How does a small protein cover an oily helical face while also satisfying the polar groups along its edges? That was the problem posed by this site on the mRNA (guanine-N(7))-methyltransferase of Aegilops tauschii subsp. strangulata.

The target sequence, which may be only part of the protein: MAAAPHHLLYEFAKAALIKIFAFPYATVCDMYCNGGADTEKWADAQAGRYIGIDASASAVSSDDRELWENKWKPFTTEFIELNPSADDFEARLQEKGIQADIVCCMQNLQIVML

The starting minibinder, 79 residues long: GPWAFIRRRLKDGDLYPPEPSLFLRGVLEVLEEEGDEELAENIAEIFEENPEAARRFFEIASDPENSGDYAEAFREAPA

Predicted structure:
């Protein structure tokens, strides 16, 4: 199934941004993670921990199939059902003890190093 | 189409290597033409705040070992 040309550019942009900003063992928090669609990109960039957040229960399922074949570094994933737009979002993350090195919303091509 | 625009911008560097800003402008124009104006604004903001990231973005795009997906996108460019 061929993807639309702009979708390929969009996927390239995500992969490139991840490659630019990731560093070994980084803890990444991906808001509106869309089922962890970009998990493999973070693993390929040698991140250490990927935390996917989405308000939809179906969008927080994990995808762990290819992660164990990466021989560079251990890589873990966690998926949390939370609404990043809610007023109490930051408090809920702090309550869970989450400390990220990188915060992103890859659906919107947004990425910030902390 | 949008991909033909990107290929033309890359080929415009045949006489001279494309400047990173010209390449990035081409990428942004493709996103805007496809109705992804918010995405274009977001990535432009990243490059404004992180000038070296813009250079690295171009370097990654120019690397033939870049996953292969980039090259495939140019093979199926719309008219």
């Amino acid at each position: 199934m061929a993807a639309a040309p702009h979708h390929l550019l969009y996927e390239f942009a995500k992969a490139a941004l991840i490659k630019i900003f990731a560093f070994p063992y980084a803890t990444v928090c991906d808001m509106y993670c869309n089922g962890g669609a970009d998990t493999e990109k973070w693993a390929d960039a040698q991140a250490g921990r990927y935390i996917g957040i989405d308000a939809s229960a179906s969008a927080v399922s994990s995808d762990d199939r290819e992660l164990w074949e990466n021989k560079w570094k251990p890589f873990t994933t966690e998926f949390i059902e939370l609404n990043p737009s809610a007023d109490d979002f930051e408090a809920r993350l702090q309550e869970k003890g989450i400390q990220a090195d990188i915060v992103c919303c890859m659906q919107n091509l947004q990425i910030v190093m902390l | 189409g949008p991909w033909a625009f990107i290929r033309r911008r890359l080929k415009d560097g045949d006489l001279y290597p494309p400047e990173p800003s010209l390449f990035l402008r081409g990428v942004l124009e493709v996103l805007e033409e496809e109705g992804d104006e918010e995405l274009a604004e977001n990535i432009a903001e990243i490059f404004e705040e992180n000038p070296e990231a813009a250079r690295r973005f171009f370097e990654i795009a120019s690397d033939p070992e870049n996953s292969g997906d980039y090259a495939e996108a140019f093979r199926e460019a719309p008219a």

The binder's second helix lay against target Leu9, its fourth covered target Phe12, Ala16 and Ile20, and its third ran from the target's Asn108 loop to Phe21. All structures and binding outcomes here were predicted by computer, and none was measured. Each design was built on the best so far, the template, and its mutations were kept only if it did better.

## Design 1: E38P

Placed in the template, E38P left predicted binding about where it was. Neither glutamate nor proline at this third-helix position kept in contact with the target.

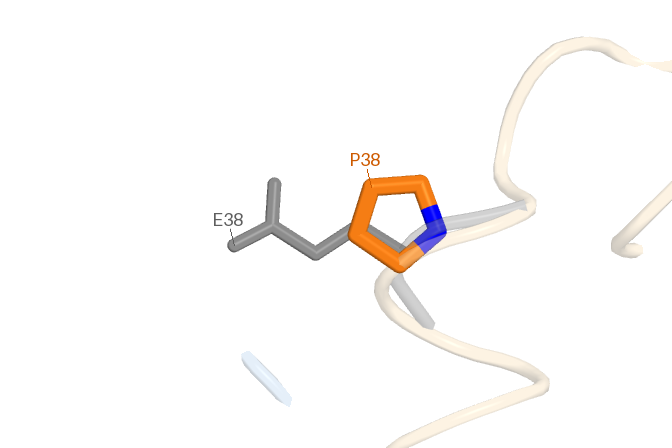
E38P, with no target residue near enough to draw; close-ups show old side chains in gray, new ones in orange and target residues in blue. Only one of the repeated predictions is pictured each time, with dashes for its possible hydrogen bonds; the text counts only contacts that most of the models share.

## Design 2: W3Y

For W3Y, the verdict on modelled binding was little change. Trp3, in the binder's first helix, had rested on target Leu9, whereas tyrosine found no lasting partner. That contact appeared dispensable.

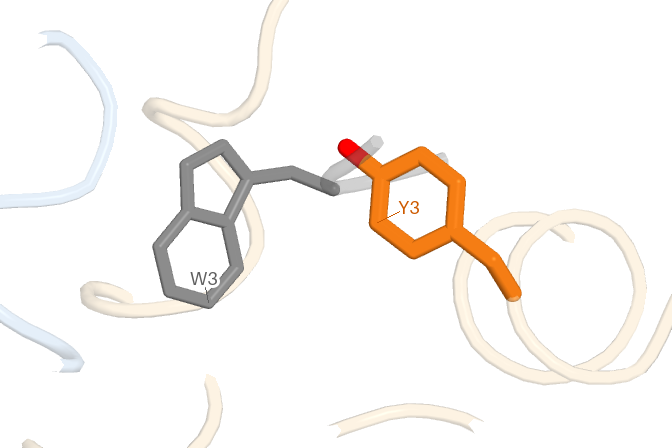
W3Y, with the old binder laid onto the new pose and no target residue near enough to draw.

## Design 3: N50G

With N50G, the binder was predicted to fall far short of the template. Its loop residue Asn50 had leaned on target Phe21, and the variant could not be placed reliably. Glycine removes a side chain and loosens the backbone, and either might have mattered.

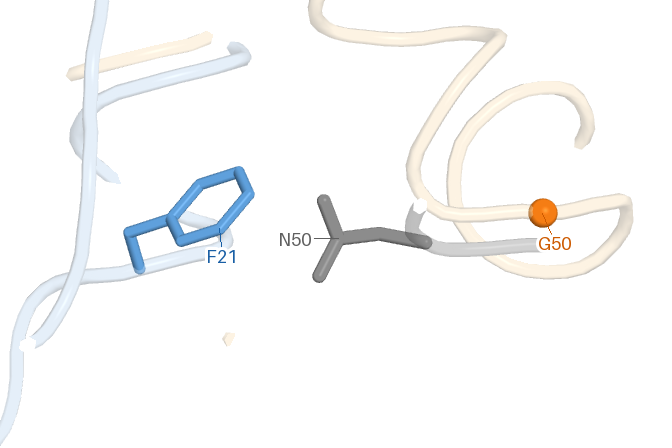
N50G laid onto the earlier pose, beside target Phe21.

## Design 4: A53I and R56L

The variant carrying A53I and R56L was expected to bind much worse. In the binder's fourth helix, Ala53 had touched target Phe21, while Arg56 lay against target Ile20 and hydrogen-bonded to its backbone. No dependable pose emerged. Crowding by isoleucine or loss of the hydrogen bond could have been responsible.

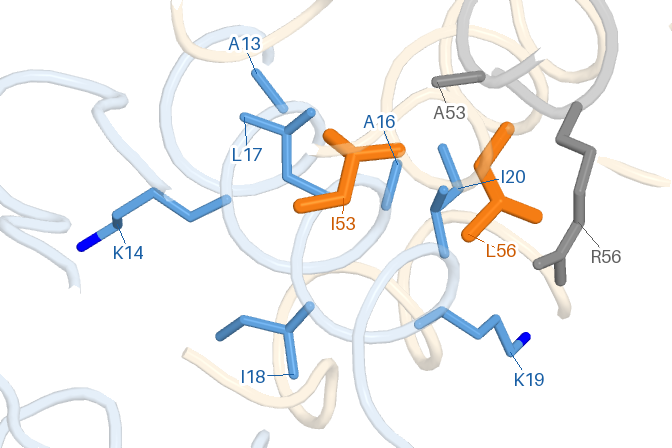
A53I and R56L laid onto the earlier pose, with target residues including Ala16, Leu17 and Ile20.

## Design 5: N42T

The computed effect of N42T on target engagement was a large reduction. Asn42, in the binder's third helix, had hydrogen-bonded to the backbone of target Asn108 and rested against Gln110. With threonine the pose became uncertain, perhaps because this shorter, branched side chain could not reproduce the amide's bond.

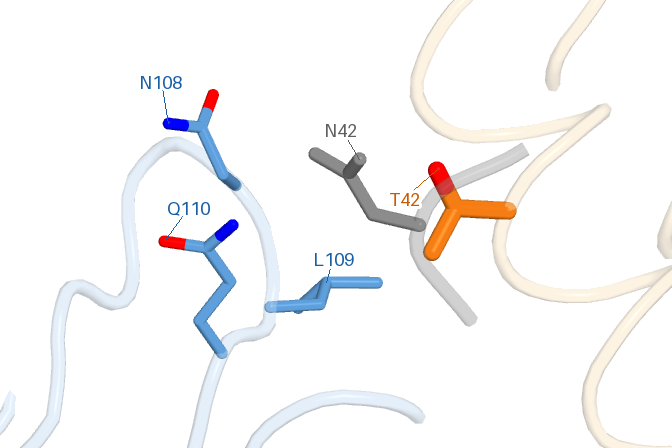
N42T beside target Asn108, Leu109 and Gln110.

## Design 6: D36E

D36E was favorable for predicted binding. Aspartate in this binder loop had only grazed target His6, but glutamate settled against it, plausibly through the reach of its extra methylene. Elsewhere, binder Phe23 and Phe74 met target Phe12, and binder Ala53 left target Phe21. D36E joined the template.

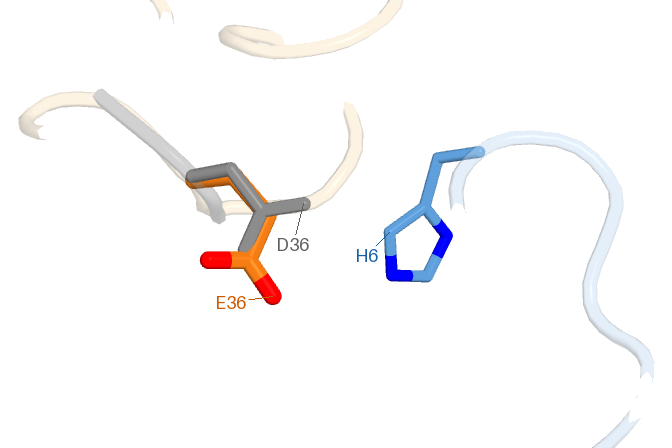
D36E beside target His6.

## Design 7: E34N and E38P

Introduced together, E34N and E38P shifted modelled binding sharply for the worse. Binder Glu34, in the second helix, had contacted target His6, while Glu38 had no regular partner. The variant had no trustworthy pose. Proline had been tolerated in the starting design, but that did not establish which mutation hurt here.

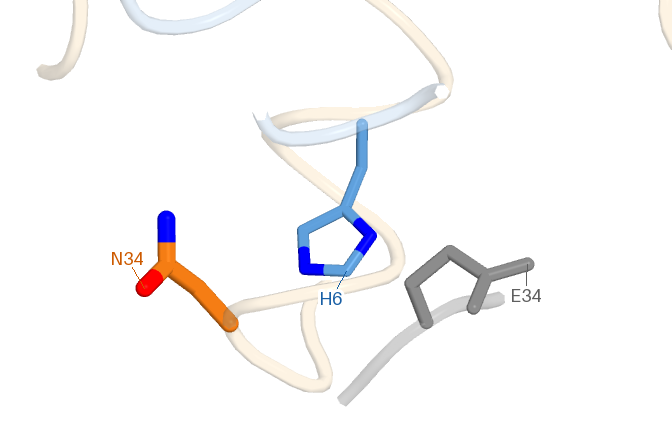
E34N laid onto the earlier pose, beside target His6.

## Design 8: N42T and P78L

The verdict on N42T with P78L was much weaker predicted binding. Binder Pro78, in a loop near the chain's end, had touched target Pro5, and binder Asn42 had bonded to target Asn108. Placement was again uncertain. N42T had been damaging alone, so it may have sufficed.

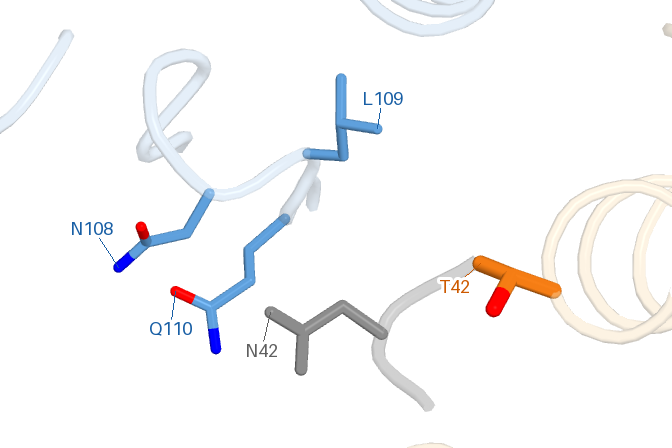
N42T laid onto the earlier pose, with target Asn108, Leu109 and Gln110.

## Design 9: N42Q and Y70V

Assessed with N42Q and Y70V, the binder badly underperformed the template in the predictions. Tyr70, in its fifth helix, had covered target Glu11 and Phe12. Valine offers less surface, and glutamine might have carried the amide too far for the backbone of target Asn108. Without a credible pose or separate variants, both explanations remained guesses.

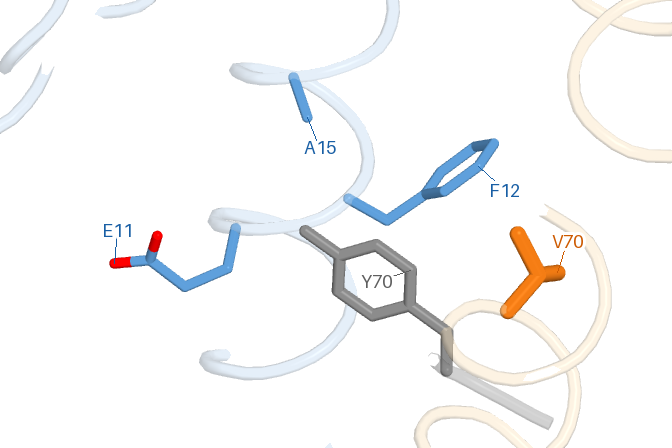
Y70V laid onto the earlier pose, with target Glu11, Phe12 and Ala15.

## Design 10: L31F and N66Q

So what about L31F with N66Q? This variant was expected to bind better. In the template's second helix, Leu31 only brushed target His6, whereas phenylalanine reached target Leu9, Tyr10 and Leu109. In the fifth helix, binder Asn66 had hydrogen-bonded to target Lys19, and Gln66 did so through the backbone. Binder Ala53 regained target Phe21, while binder Phe23 left target Phe12.

A ring filling a hydrophobic gap was an appealing explanation, although neither mutation was tested alone. Both were carried forward.

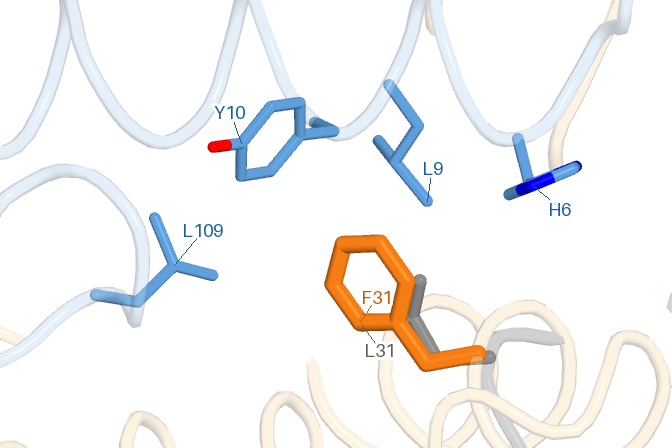
L31F among target His6, Leu9, Tyr10 and Leu109.

## Design 11: N42L

N42L greatly reduced computed engagement relative to the template. Leucine still touched target Asn108, but the hydrogen bond and the Gln110 contact disappeared. The binder shifted, and its Phe31, Leu39 and Ile46 lost target Leu109, Asn108 and Ile111, respectively. Since leucine resembles asparagine in shape but is nonpolar, this suggested that the amide helped position the surrounding interface.

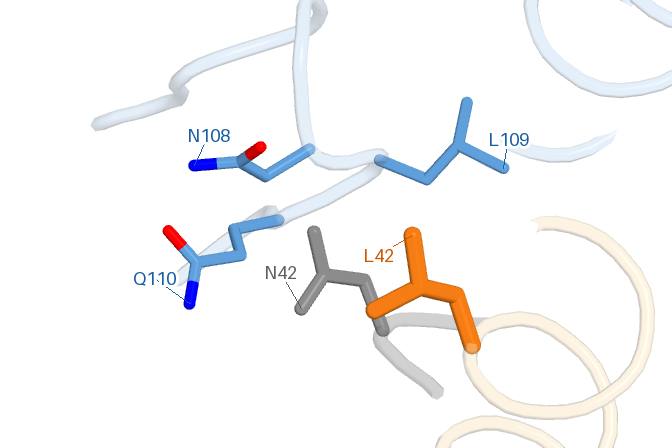
N42L beside target Asn108, Leu109 and Gln110.

## Design 12: F5A and F47L

F5A with F47L was unfavorable for modelled binding. Phe5, in the binder's first helix, had touched target Leu9, and Phe47, in its third, had touched target Leu17. Neither smaller replacement maintained contact, so lost hydrophobic coverage at either position could have explained the decline.

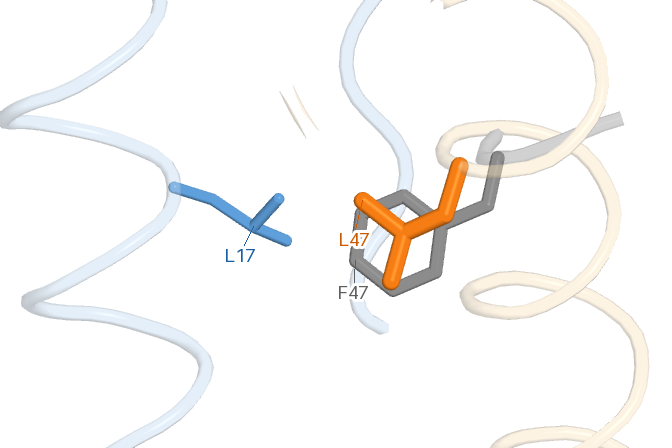
F47L beside target Leu17.

## Design 13: Y70F

Put into the template, Y70F left predicted binding roughly unchanged. Tyrosine had lain against target Glu11, Phe12 and Ala15, while phenylalanine met Leu8, Leu9 and Phe12. Binder Ala73 also lost target Leu8. The hydroxyl seemed unnecessary, but with nothing gained, tyrosine stayed.

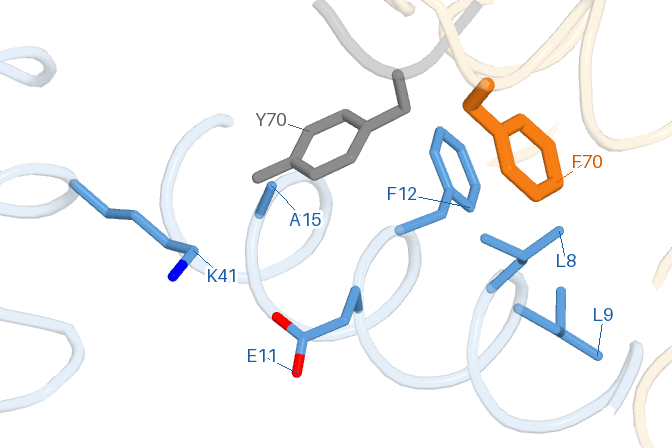
Y70F with target Leu8, Leu9, Glu11, Phe12, Ala15 and Lys41.

## Design 14: E34N and E36M

For E34N with E36M, the verdict was improved binding in the model. Binder Asn34 kept glutamate's contact with target His6 and added a hydrogen bond to it. Binder Glu36 had by now only skimmed His6, whereas methionine lay against both that residue and target Tyr10. Its flexible, nonpolar chain probably suited those rings.

E34N had fared poorly alongside E38P on an earlier template, so context apparently mattered. Both new mutations entered the template, with the credit undivided.

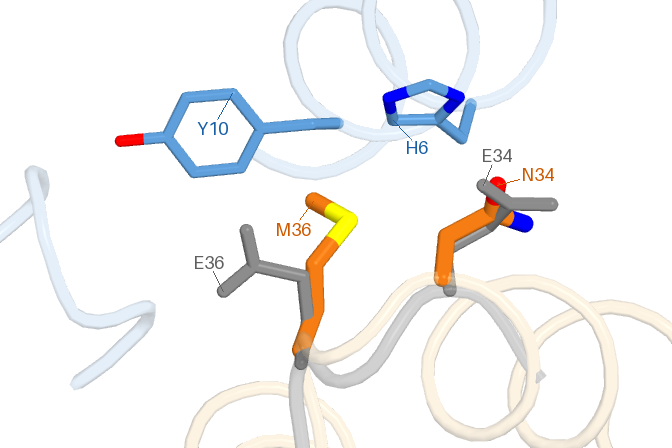
E34N and E36M beside target His6 and Tyr10.

## Design 15: N34K and N42D

With N34K and N42D, the binder was predicted to trail the template by a wide margin. Lysine still touched target His6 but made no hydrogen bond, and aspartate scarcely reached target Asn108 and Gln110. Binder Phe31, Ile43 and Ile46 lost target Leu109, Leu17 and Ile111, respectively. Aspartate lacks asparagine's hydrogen-bond donor, which might have mattered, although lysine could also have contributed.

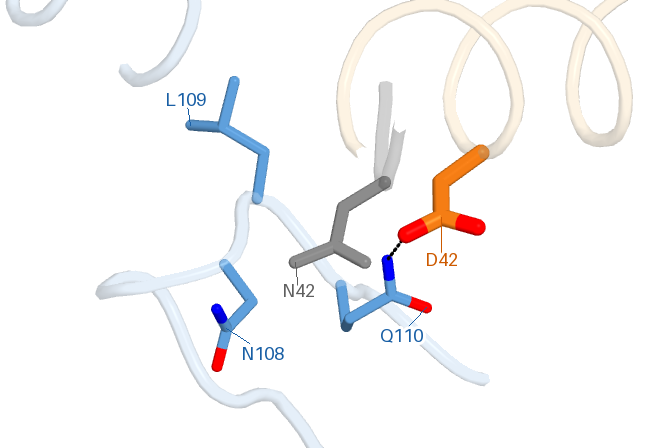
N42D beside target Asn108, Leu109 and Gln110.

## Design 16: A61N and Y70E

As for A61N with Y70E, it was expected to bind far worse. Binder Ala61, in the fourth helix, and Tyr70 had both contacted target Phe12, and no convincing pose remained. Polar replacements probably suited that ring poorly, and the new glutamate may have been repelled by target Glu11.

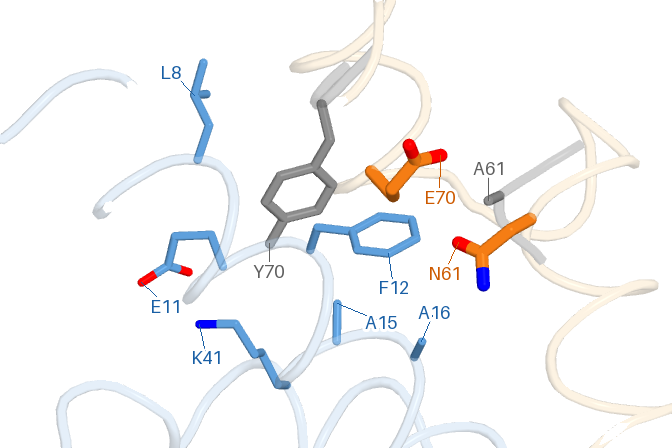
A61N and Y70E with target residues including Leu8, Glu11, Phe12 and Ala15.

## Design 17: W3H and L39F

The effect of W3H with L39F was reduced engagement in the prediction. Binder position 3 had no persistent target contact before or after. In the third helix, Phe39 kept leucine's target partners, Tyr10, Asn108 and Leu109, but binder Ile43 lost target Leu17 and Leu109. The larger ring may have held its neighbor away, though W3H could not be excluded as a cause.

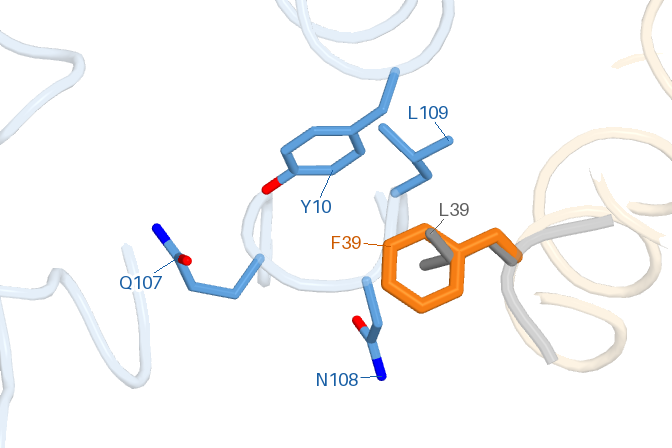
L39F with target Tyr10, Gln107, Asn108 and Leu109.

## What the predictions favored

The best was design 14, carrying L31F, E34N, D36M (by way of glutamate) and N66Q. It had a confidently modelled interface and was predicted to bind far better than the start.

Its sequence: GPWAFIRRRLKDGDLYPPEPSLFLRGVLEVFEENGMEELAENIAEIFEENPEAARRFFEIASDPEQSGDYAEAFREAPA

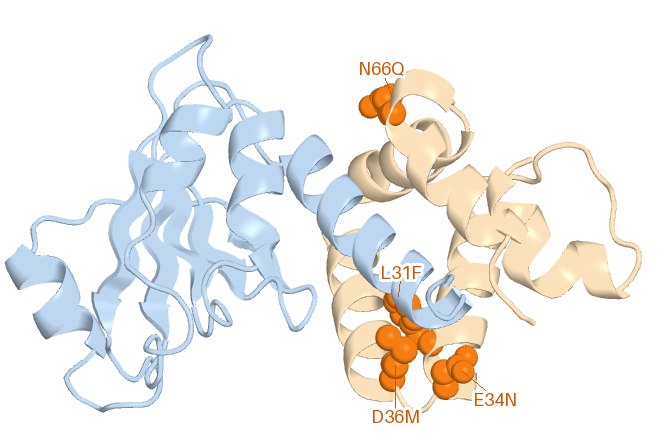
The final complex, with the target pale blue, the binder pale orange and side chains that differ from the start as orange spheres.

The predictions favored a hydrophobic center. Binder Val27, Val30 and Phe31 covered target Leu9; binder Ile43, Ile46 and Phe47 gathered on target Leu17; and binder Phe57, Ile60, Ala61 and Tyr70 surrounded target Phe12. Several of these were never varied, so only their contacts spoke for them. At binder position 70, tyrosine and phenylalanine served about equally.

At the edges, the predictions favored asparagine at binder position 42, bonded to the backbone of target Asn108, and every design replacing it did far worse. They also favored binder Asn34 paired with Met36 at target His6 and Tyr10, and asparagine over glycine at binder position 50.

The remaining cautions came from paired mutations and were less certain. In the binder, the predictions argued against extra bulk at positions 39 and 53, leucine at 56, smaller side chains in place of the rings at 5, 47 and 70, and polar replacements facing target Phe12.